# Side-chain substitutions in a minibinder against a Maritimibacter general stress protein

The target is a Maritimibacter general stress protein containing an FMN-binding split barrel domain, and the binder is a 70-residue helical miniprotein.

Target sequence: MSELKKAKTDPTDVFWGTAEDTRFGMLGLKGKDQHLQPMTHFVDRDTNSLWFMTSRDTDLAKAAGEGWQTKMSGDGTEAWFILVSKGQDVQICCKGRLHYSDEMEKHKELWNPVAGAWFDGPEDPKLAVYRLELEEAAIWASTDSSFVFAWEIAKAHAKDEDPDVGTHTVINF

Starting binder sequence: MTPRQKQAARVRKVKAKIGPELIEQLVIMYINDLINHEPELYPEFMRWVAESKTLTAEELFELLDSIADQ

In silico complex, binder last:
């Protein structure tokens, strides 16, 4: 089943499948003077969350401003996360509340050898773990075939209809 | 060594120890590190990427390593 067809019938499964099949997306805080940054995510479907491991002194912390640890430990702060599938036939813009996590068990759970390039261990005071509590996602899916694309354009023209070459679906978590 | 060169050396040590399945994650974390701490190098990195049609994670690593070691 193509990703376009799946996005029409089971968009939630397309979201999680795309998140699981990709290694990173673009993360940023809403309304802040900061570009979104590439960041490796870890999927937690059971709690509708994505997790991130990064440096405490990031542009995210600077954009959040003074007292960011307190703001993000409570209700969190509004954030955007953008994913593109490996085949580039699915694009996702999701949003939610980005929370700072200070739980050492989670730091240890997410730890891997790559983090050793920047941190001395899961206890390193520079290490920050964030949880994006997902609220909403916009999903765009398209055909991955130029032949199918051309056919749908021609068919839509003949029927005086919009072409079936892509869809836009919004889901809530 | 400069702080950037020390960090690049540390990244090389980790890259030598991990399997191929972790290279993409290493590259993404390296890009993020450059954005946060060496923002003036990011446009140079993007220029090199734009001169290639397709880069593997290994090729992206070598590009980052070359830029960071300058």
């Amino acid at each position: 089943m193509s990703e376009l067809k799946k996005a029409k019938t089971d968009p939630t499964d397309v979201f999680w499948g795309t998140a699981e099949d990709t290694r990173f997306g673009m993360l940023g805080l809403k309304g802040k003077d900061q570009h979104l940054q590439p960041m490796t995510h870890f999927v937690d479907r059971d709690t509708n969350s994505l997790w991130f491991m990064t440096s405490r002194d990031t542009d995210l912390a600077k954009a959040a401003g003074e007292g960011w640890q307190t703001k993000m430990s409570g209700d969190g702060t509004e954030a955007w996360f953008i994913l593109v599938s490996k085949g580039q036939d699915v694009q996702i813009c999701c949003k939610g509340r980005l929370h700072y996590s200070d739980e050492m068990e989670k730091h240890k759970e997410l730890w891997n050898p790559v983090a050793g390039a920047w941190f001395d261990g899961p206890e390193d005071p520079k290490l920050a773990v964030y949880r994006l509590e997902l609220e909403e996602a916009a999903i765009w899916a398209s055909t991955d075939s130029s032949f199918v694309f051309a056919w749908e354009i021609a068919k839509a023209h003949a029927k005086d209809e919009d072409p079936d070459v892509g869809t836009h679906t919004v889901i809530n978590f | 060594m400069t702080p950037r060169q020390k960090q690049a050396a540390r990244v090389r040590k980790v890259k030598a120890k991990i399997g191929p399945e972790l290279i993409e994650q290493l590259v993404i974390m390296y890009i993020n590190d450059l954005i946060n701490h060496e923002p003036e190098l990011y446009p140079e990195f993007m220029r090199w990427v734009a001169e290639s049609k397709t880069l593997t994670a290994e090729e992206l690593f070598e590009l980052l390593d070359s830029i960071a070691d300058q």

Binder helices 1 and 2 meet a target patch running from Pro113 to Asp120, and helix 2 also crosses target Arg23, Phe24, Gln37 and Pro38. All structures and outcomes are computed, and none has been tested experimentally. Each step makes substitutions in the parent sequence, the best binder up to that point.

## Contacts of helices 1 and 2

Step 1 combines Arg10Ile and Leu22Ala. Arg10 hydrogen-bonds to the target backbone at Gly116, Ala117 and Phe119 and forms a salt bridge with target Asp120, while Leu22 rests on target Pro113 and Val114. With these substitutions, engagement will likely be severely impaired, and the parent stays. No reliable complex emerges. Isoleucine cannot replace arginine's polar bonds, a plausible cause, although neither change is tested alone.

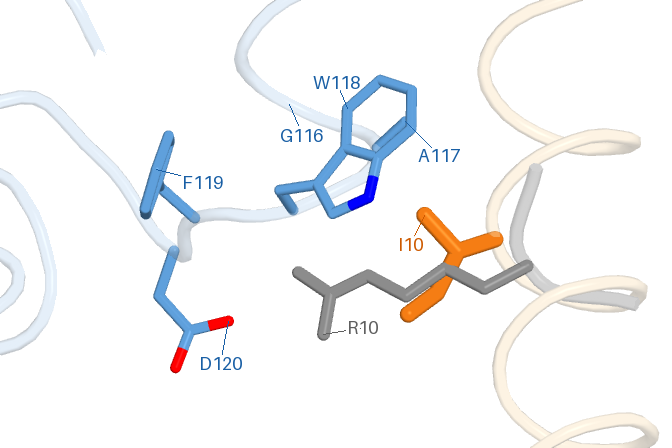
Arg10Ile near target Gly116 to Asp120, with the old side chain in gray, the new one in orange and target residues in blue. In every panel, a dashed line is a polar contact in that particular model; the text goes by what most predictions agree on, which may be fewer bonds.

Step 2 pairs Leu22Asp, at the same contact with target Pro113 and Val114, with Ala50Gln, where alanine has no lasting contact. The result is a probable improvement, and both are carried forward. Asp22 touches Val114 but no longer Pro113, and Gln50 stays clear of the target. Position 22 apparently does not need a large hydrophobic residue, but the contacts do not explain the gain.

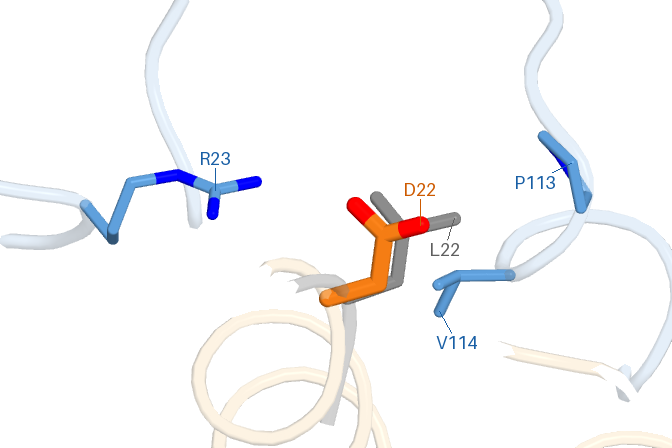
Leu22Asp beside target Arg23, Pro113 and Val114.

Step 3 introduces Arg10Ile, Glu24Leu and Asn36Arg. Besides the Arg10 network, these affect Glu24, which lies against target Arg23, and Asn36, which touches target Thr58 and hydrogen-bonds to Gln37 and the Asp59 backbone. The predicted grip is greatly loosened, and the variant is dropped. Its placement is uncertain, perhaps because polar anchors in both helices are replaced at once.

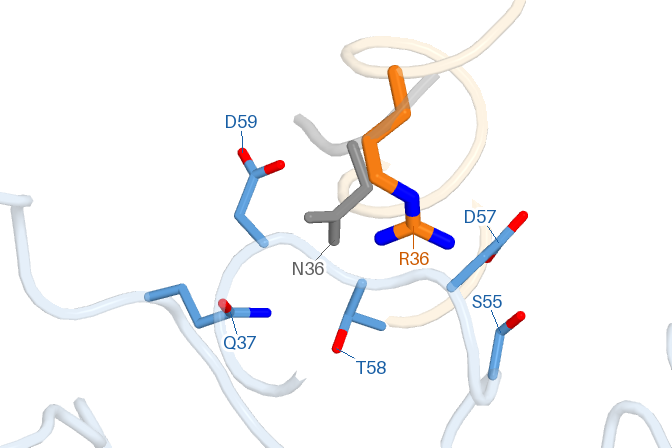
Asn36Arg near target Gln37, Thr58 and Asp59.

## Helix 2 and its neighbors around target Arg23 and Phe24

Step 4 combines Glu24Leu, Gln25Pro and Phe45Gly. Glu24 touches target Arg23, Gln25 hydrogen-bonds to target Arg23 and Asn112 and touches Thr40 and Val114, and Phe45 has no stable contact. In silico, the set should raise affinity, and it becomes the parent. Leu24 now meets target Phe24, Pro25 rests on Arg23 and Thr40, and Gly45 makes no contact. Binder Tyr42 also gains contacts with target His35 and Leu36. Leucine suits an aromatic neighbor, and proline is often tolerated near the start of a helix, but the credit cannot be divided.

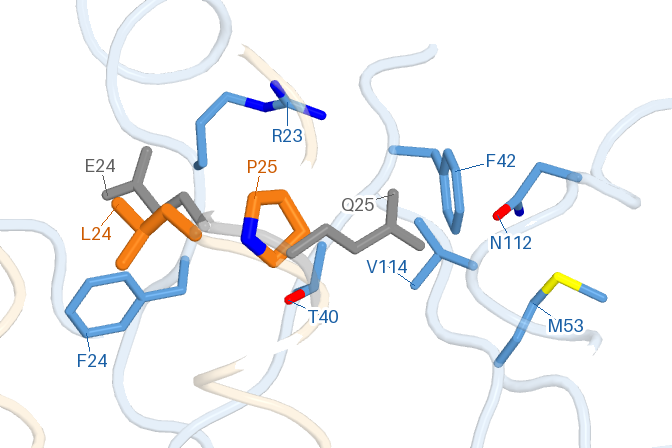
Gln25Pro and Glu24Leu near target Arg23, Phe24, Thr40 and Val114.

Step 5 makes Val11Leu, Pro25Gln and Asp33Ile. Val11 and Asp33 both touch target Trp118, Asp33 with a hydrogen bond, and Pro25 contacts target Arg23 and Thr40. In simulations, this variant binds far less favorably than the parent and is discarded. It has no dependable pose. Earlier parents accommodate Gln25, so disruption around Trp118 seems the likelier cause.

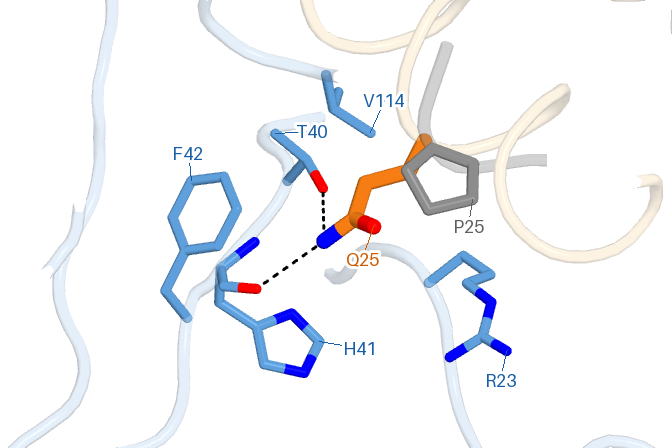
Pro25Gln near target Arg23, Thr40 and Val114.

Step 6 tests Glu21Gln, Leu24Gln and Tyr42Arg. The Glu21 backbone hydrogen-bonds to target Arg23, Leu24 touches target Phe24, and Tyr42 lies on target His35 and hydrogen-bonds to the Leu36 backbone. Computationally, the variant compares very unfavorably with the parent, which is retained. Gln21 and Gln24 preserve their contacts, but Arg42 only grazes His35 and Asp59. Losing the tyrosine's interactions and placing a polar group against Phe24 may both contribute.

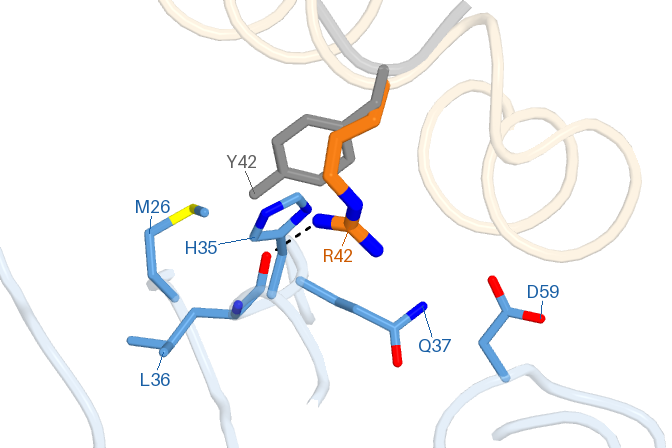
Tyr42Arg near target His35, Leu36 and Asp59.

Step 7 combines Pro25Phe, Leu26Gln and Tyr42Phe. Pro25 sits on target Arg23 and Thr40, Leu26 on Val114 and Trp118, and Tyr42 on His35 and Leu36. If the binder takes these on, engagement will likely be much impaired, so they are not kept. The complex cannot be modelled reliably. Added bulk at 25, polarity at 26 and the missing hydroxyl at 42 are all possible causes.

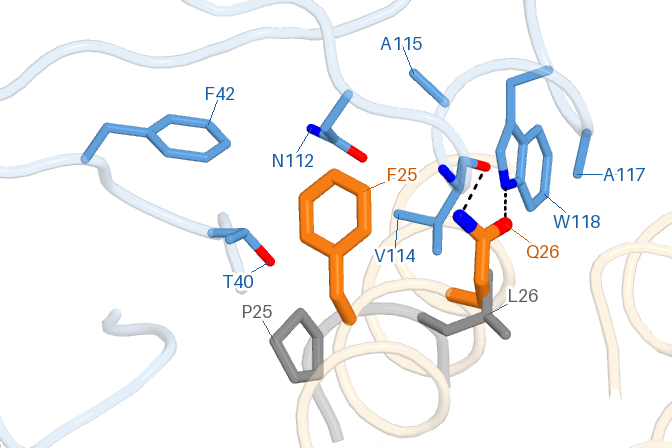
Pro25Phe and Leu26Gln near target Thr40, Val114 and Trp118.

Step 8 makes Ala8Val, Leu24Gln and Pro25Met. Ala8 has no regular partner, Leu24 touches target Phe24, and Pro25 touches target Arg23 and Thr40. A large impairment is probable, and the parent stands. Val8 and Gln24 make no lasting contact, and Met25 meets target Val114. Binder Glu21 loses its bond to Arg23 and binder Lys53 leaves Phe24, suggesting that this edge of the interface loosens.

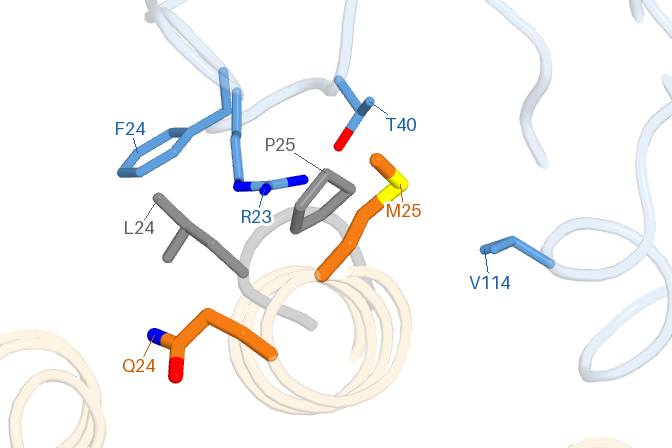
Pro25Met and Leu24Gln near target Arg23, Phe24, Thr40 and Val114.

## Helix 3 and the surfaces around target Pro38 and Trp118

Step 9 alters the binder by Glu44Lys alone, at a helix 3 position without a persistent target contact. The modelled grip is greatly loosened, and Glu44 stays. Lys44 also makes no contact, yet binder Pro25 leaves target Thr40, Tyr42 leaves target His35, and Met29 gains target Val114 and Ala115. The charge reversal may act indirectly, but the contacts give no clear explanation.

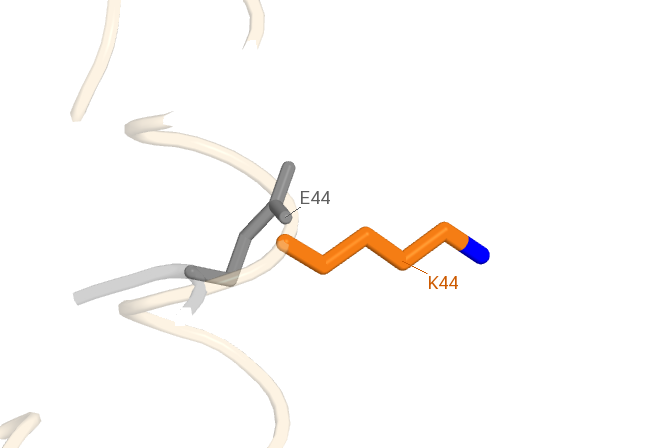
Glu44Lys, with the old binder laid onto the new pose and no target residue close enough to draw.

Step 10 makes Val11Thr, where valine touches target Trp118. In silico, this should lower affinity sharply, and it is rejected. No trustworthy pose remains. Threonine has nearly the shape of valine but exchanges a methyl for a hydroxyl, which suggests that this contact needs a nonpolar surface.

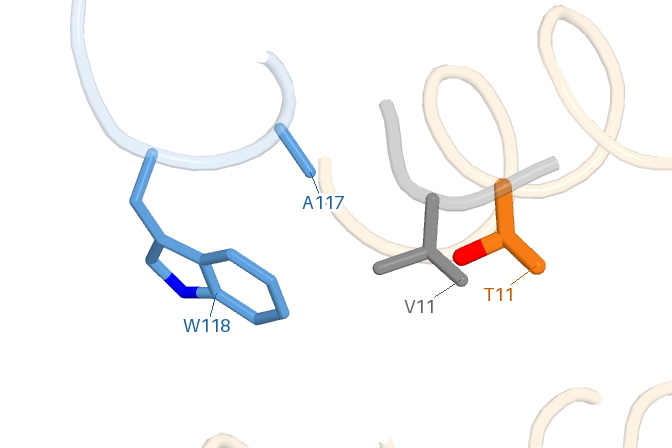
Val11Thr laid onto the parent's pose, beside target Ala117 and Trp118.

Step 11 pairs Ile28Leu with Val49Thr, replacing residues that both lie against target Phe24 and Pro38. The simulated variant binds much less favorably than the parent and is set aside. Its position on the target is unresolved. Altered branching at 28, a hydroxyl at 49, or both may spoil a close hydrophobic fit.

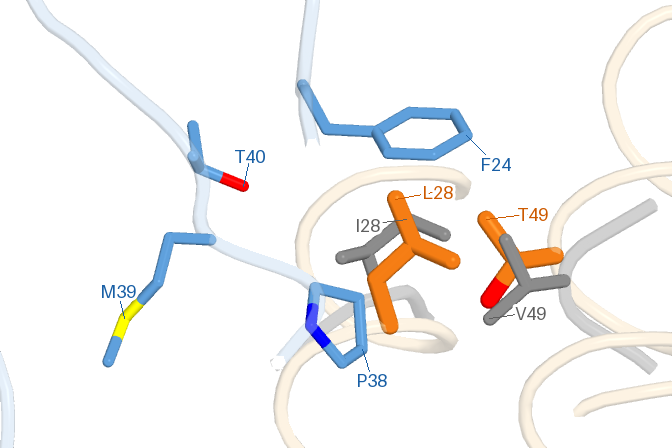
Ile28Leu and Val49Thr laid onto the parent's pose, near target Phe24, Pro38, Met39 and Thr40.

Step 12 makes Met29Tyr, where methionine contacts target Trp118. Computationally, the variant binds far less well than the parent, so Met29 remains. Tyr29 keeps Trp118, reaches target Val114 and hydrogen-bonds to the target Met53 backbone. These added contacts do not explain the decline, though a rigid ring may fit less easily than flexible methionine.

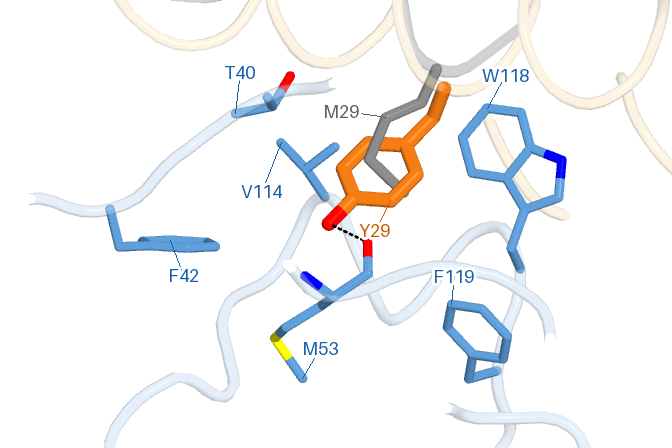
Met29Tyr near target Met53, Val114 and Trp118.

Step 13 returns to the valine against target Trp118 with Val11Met. Engagement will likely be strongly impaired, and valine is retained. Met11 still touches Trp118, and a few contacts appear elsewhere. Taken with the threonine result and the less informative leucine variant, this suggests that position 11 needs compactness as well as hydrophobicity.

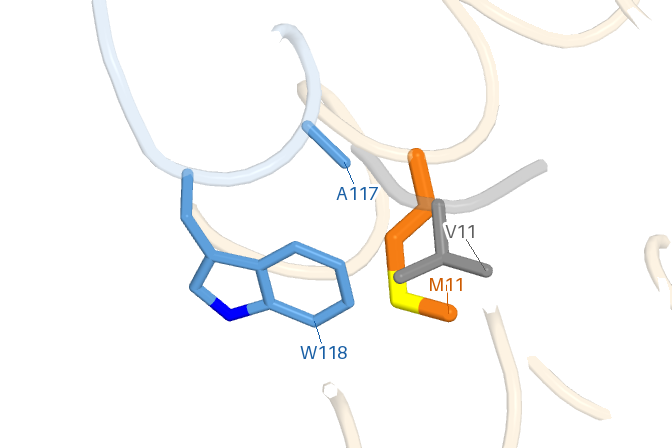
Val11Met beside target Ala117 and Trp118.

Step 14 combines Val14Tyr, Leu26Gln and His37Lys. Val14 touches target Ala117, Leu26 touches target Val114 and Trp118, and His37 has no consistent contact in this parent. The outcome is a probable large impairment, and none is adopted. No credible complex forms in the model. Tyrosine may crowd Ala117, and glutamine may suit the hydrophobic patch poorly, but neither effect is isolated.

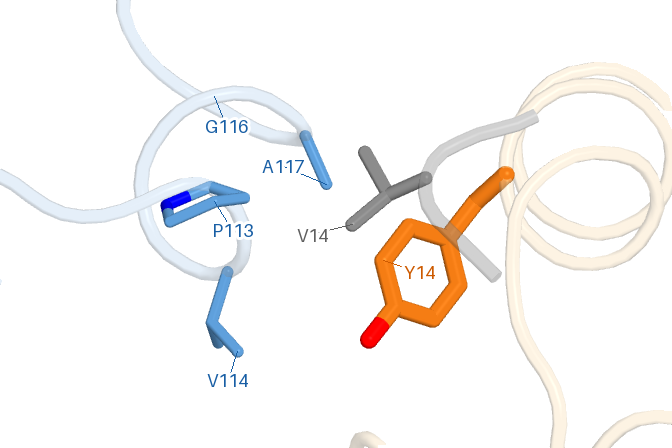
Val14Tyr laid onto the parent's pose, near target Pro113, Val114, Gly116 and Ala117.

## The margins of the interface

Step 15 alters the binder by Lys13Glu, at a helix 1 position with no sustained target contact. Its predicted grip is tightened, and the variant becomes the parent. Glu13 likewise makes no contact, but neighboring Val14 now reaches target Gly116. A small adjustment of helix 1 or an electrostatic effect is possible, though neither is established.

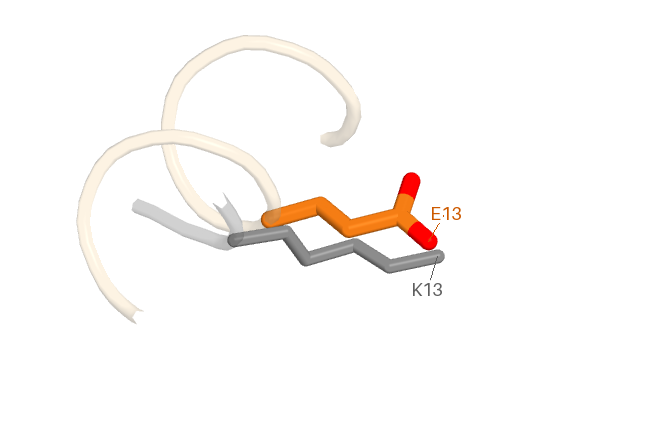
Lys13Glu, with no target residue close enough to draw.

Step 16 pairs Lys53Arg with Leu63Gln. Lys53 lies against target Phe24, and Leu63, in helix 4, has no steady partner on the target. In silico, the pair should lower affinity greatly, and the parent is kept. Arg53 leaves Phe24 to hydrogen-bond with target Gln88, while Gln63 makes no contact. Binder Val14, Ile28 and Asn32 lose contacts with target Gly116, Thr40 and Pro38, respectively. Either the redirected side chain or a disturbance of the binder's own fold could be responsible.

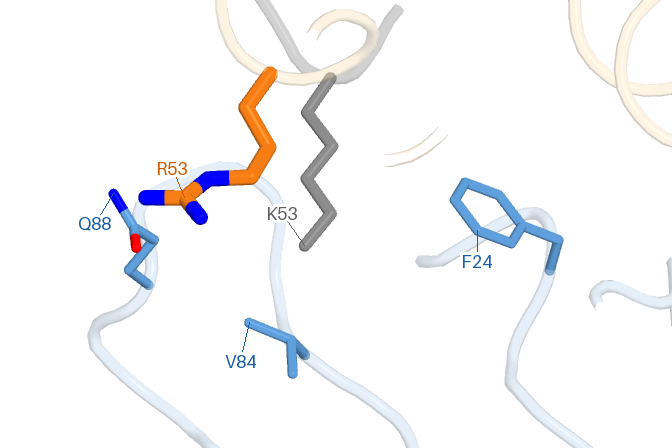
Lys53Arg near target Phe24, Val84 and Gln88.

## The whole interface

The best design is that of step 15, carrying Lys13Glu, Leu22Asp, Glu24Leu, Gln25Pro, Phe45Gly and Ala50Gln. It is predicted to bind far better than the starting design, and its interface is modelled with confidence.

Final binder sequence: MTPRQKQAARVREVKAKIGPEDILPLVIMYINDLINHEPELYPEGMRWVQESKTLTAEELFELLDSIADQ

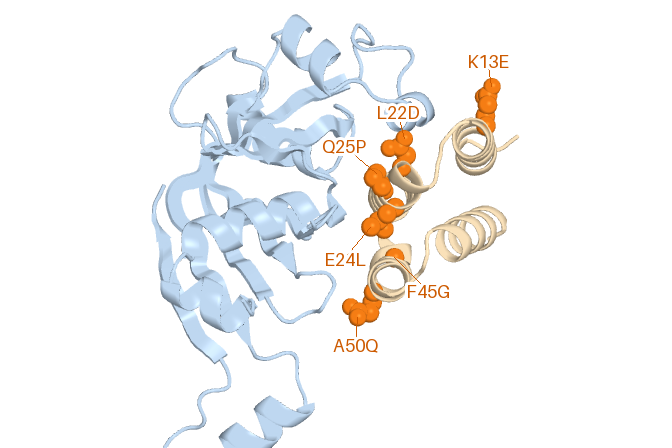
The final complex, with the target in pale blue, the binder in pale orange and side chains that differ from the start as orange spheres.

The predictions favor enclosing target Trp118 with compact, nonpolar Val11, flexible Met29, Leu26 and Tyr30, with Asp33 supplying a hydrogen bond. Beside it, they favor a small Val14 against target Gly116 and Ala117, and Arg10 to bond with that backbone and Asp120. Target Phe24 and Pro38 are best matched in the models by a hydrophobic surface of Leu24, Ile28 and Val49, with Pro25 against target Arg23 and Lys53 alongside Phe24. Binder Asn32, Asn36 and Tyr42 provide hydrogen bonds to target Gln37 and the nearby backbone. Many of these preferences rest on combined substitutions or modelled contacts alone, and the evidence is most direct at positions 11 and 29.

The predictions disfavor a polar or longer side chain at 11, an aromatic tyrosine at 29 and, less certainly, polar residues at 24, 26 and 49. They also favor glutamate over lysine at 13 and 44, although neither position touches the target.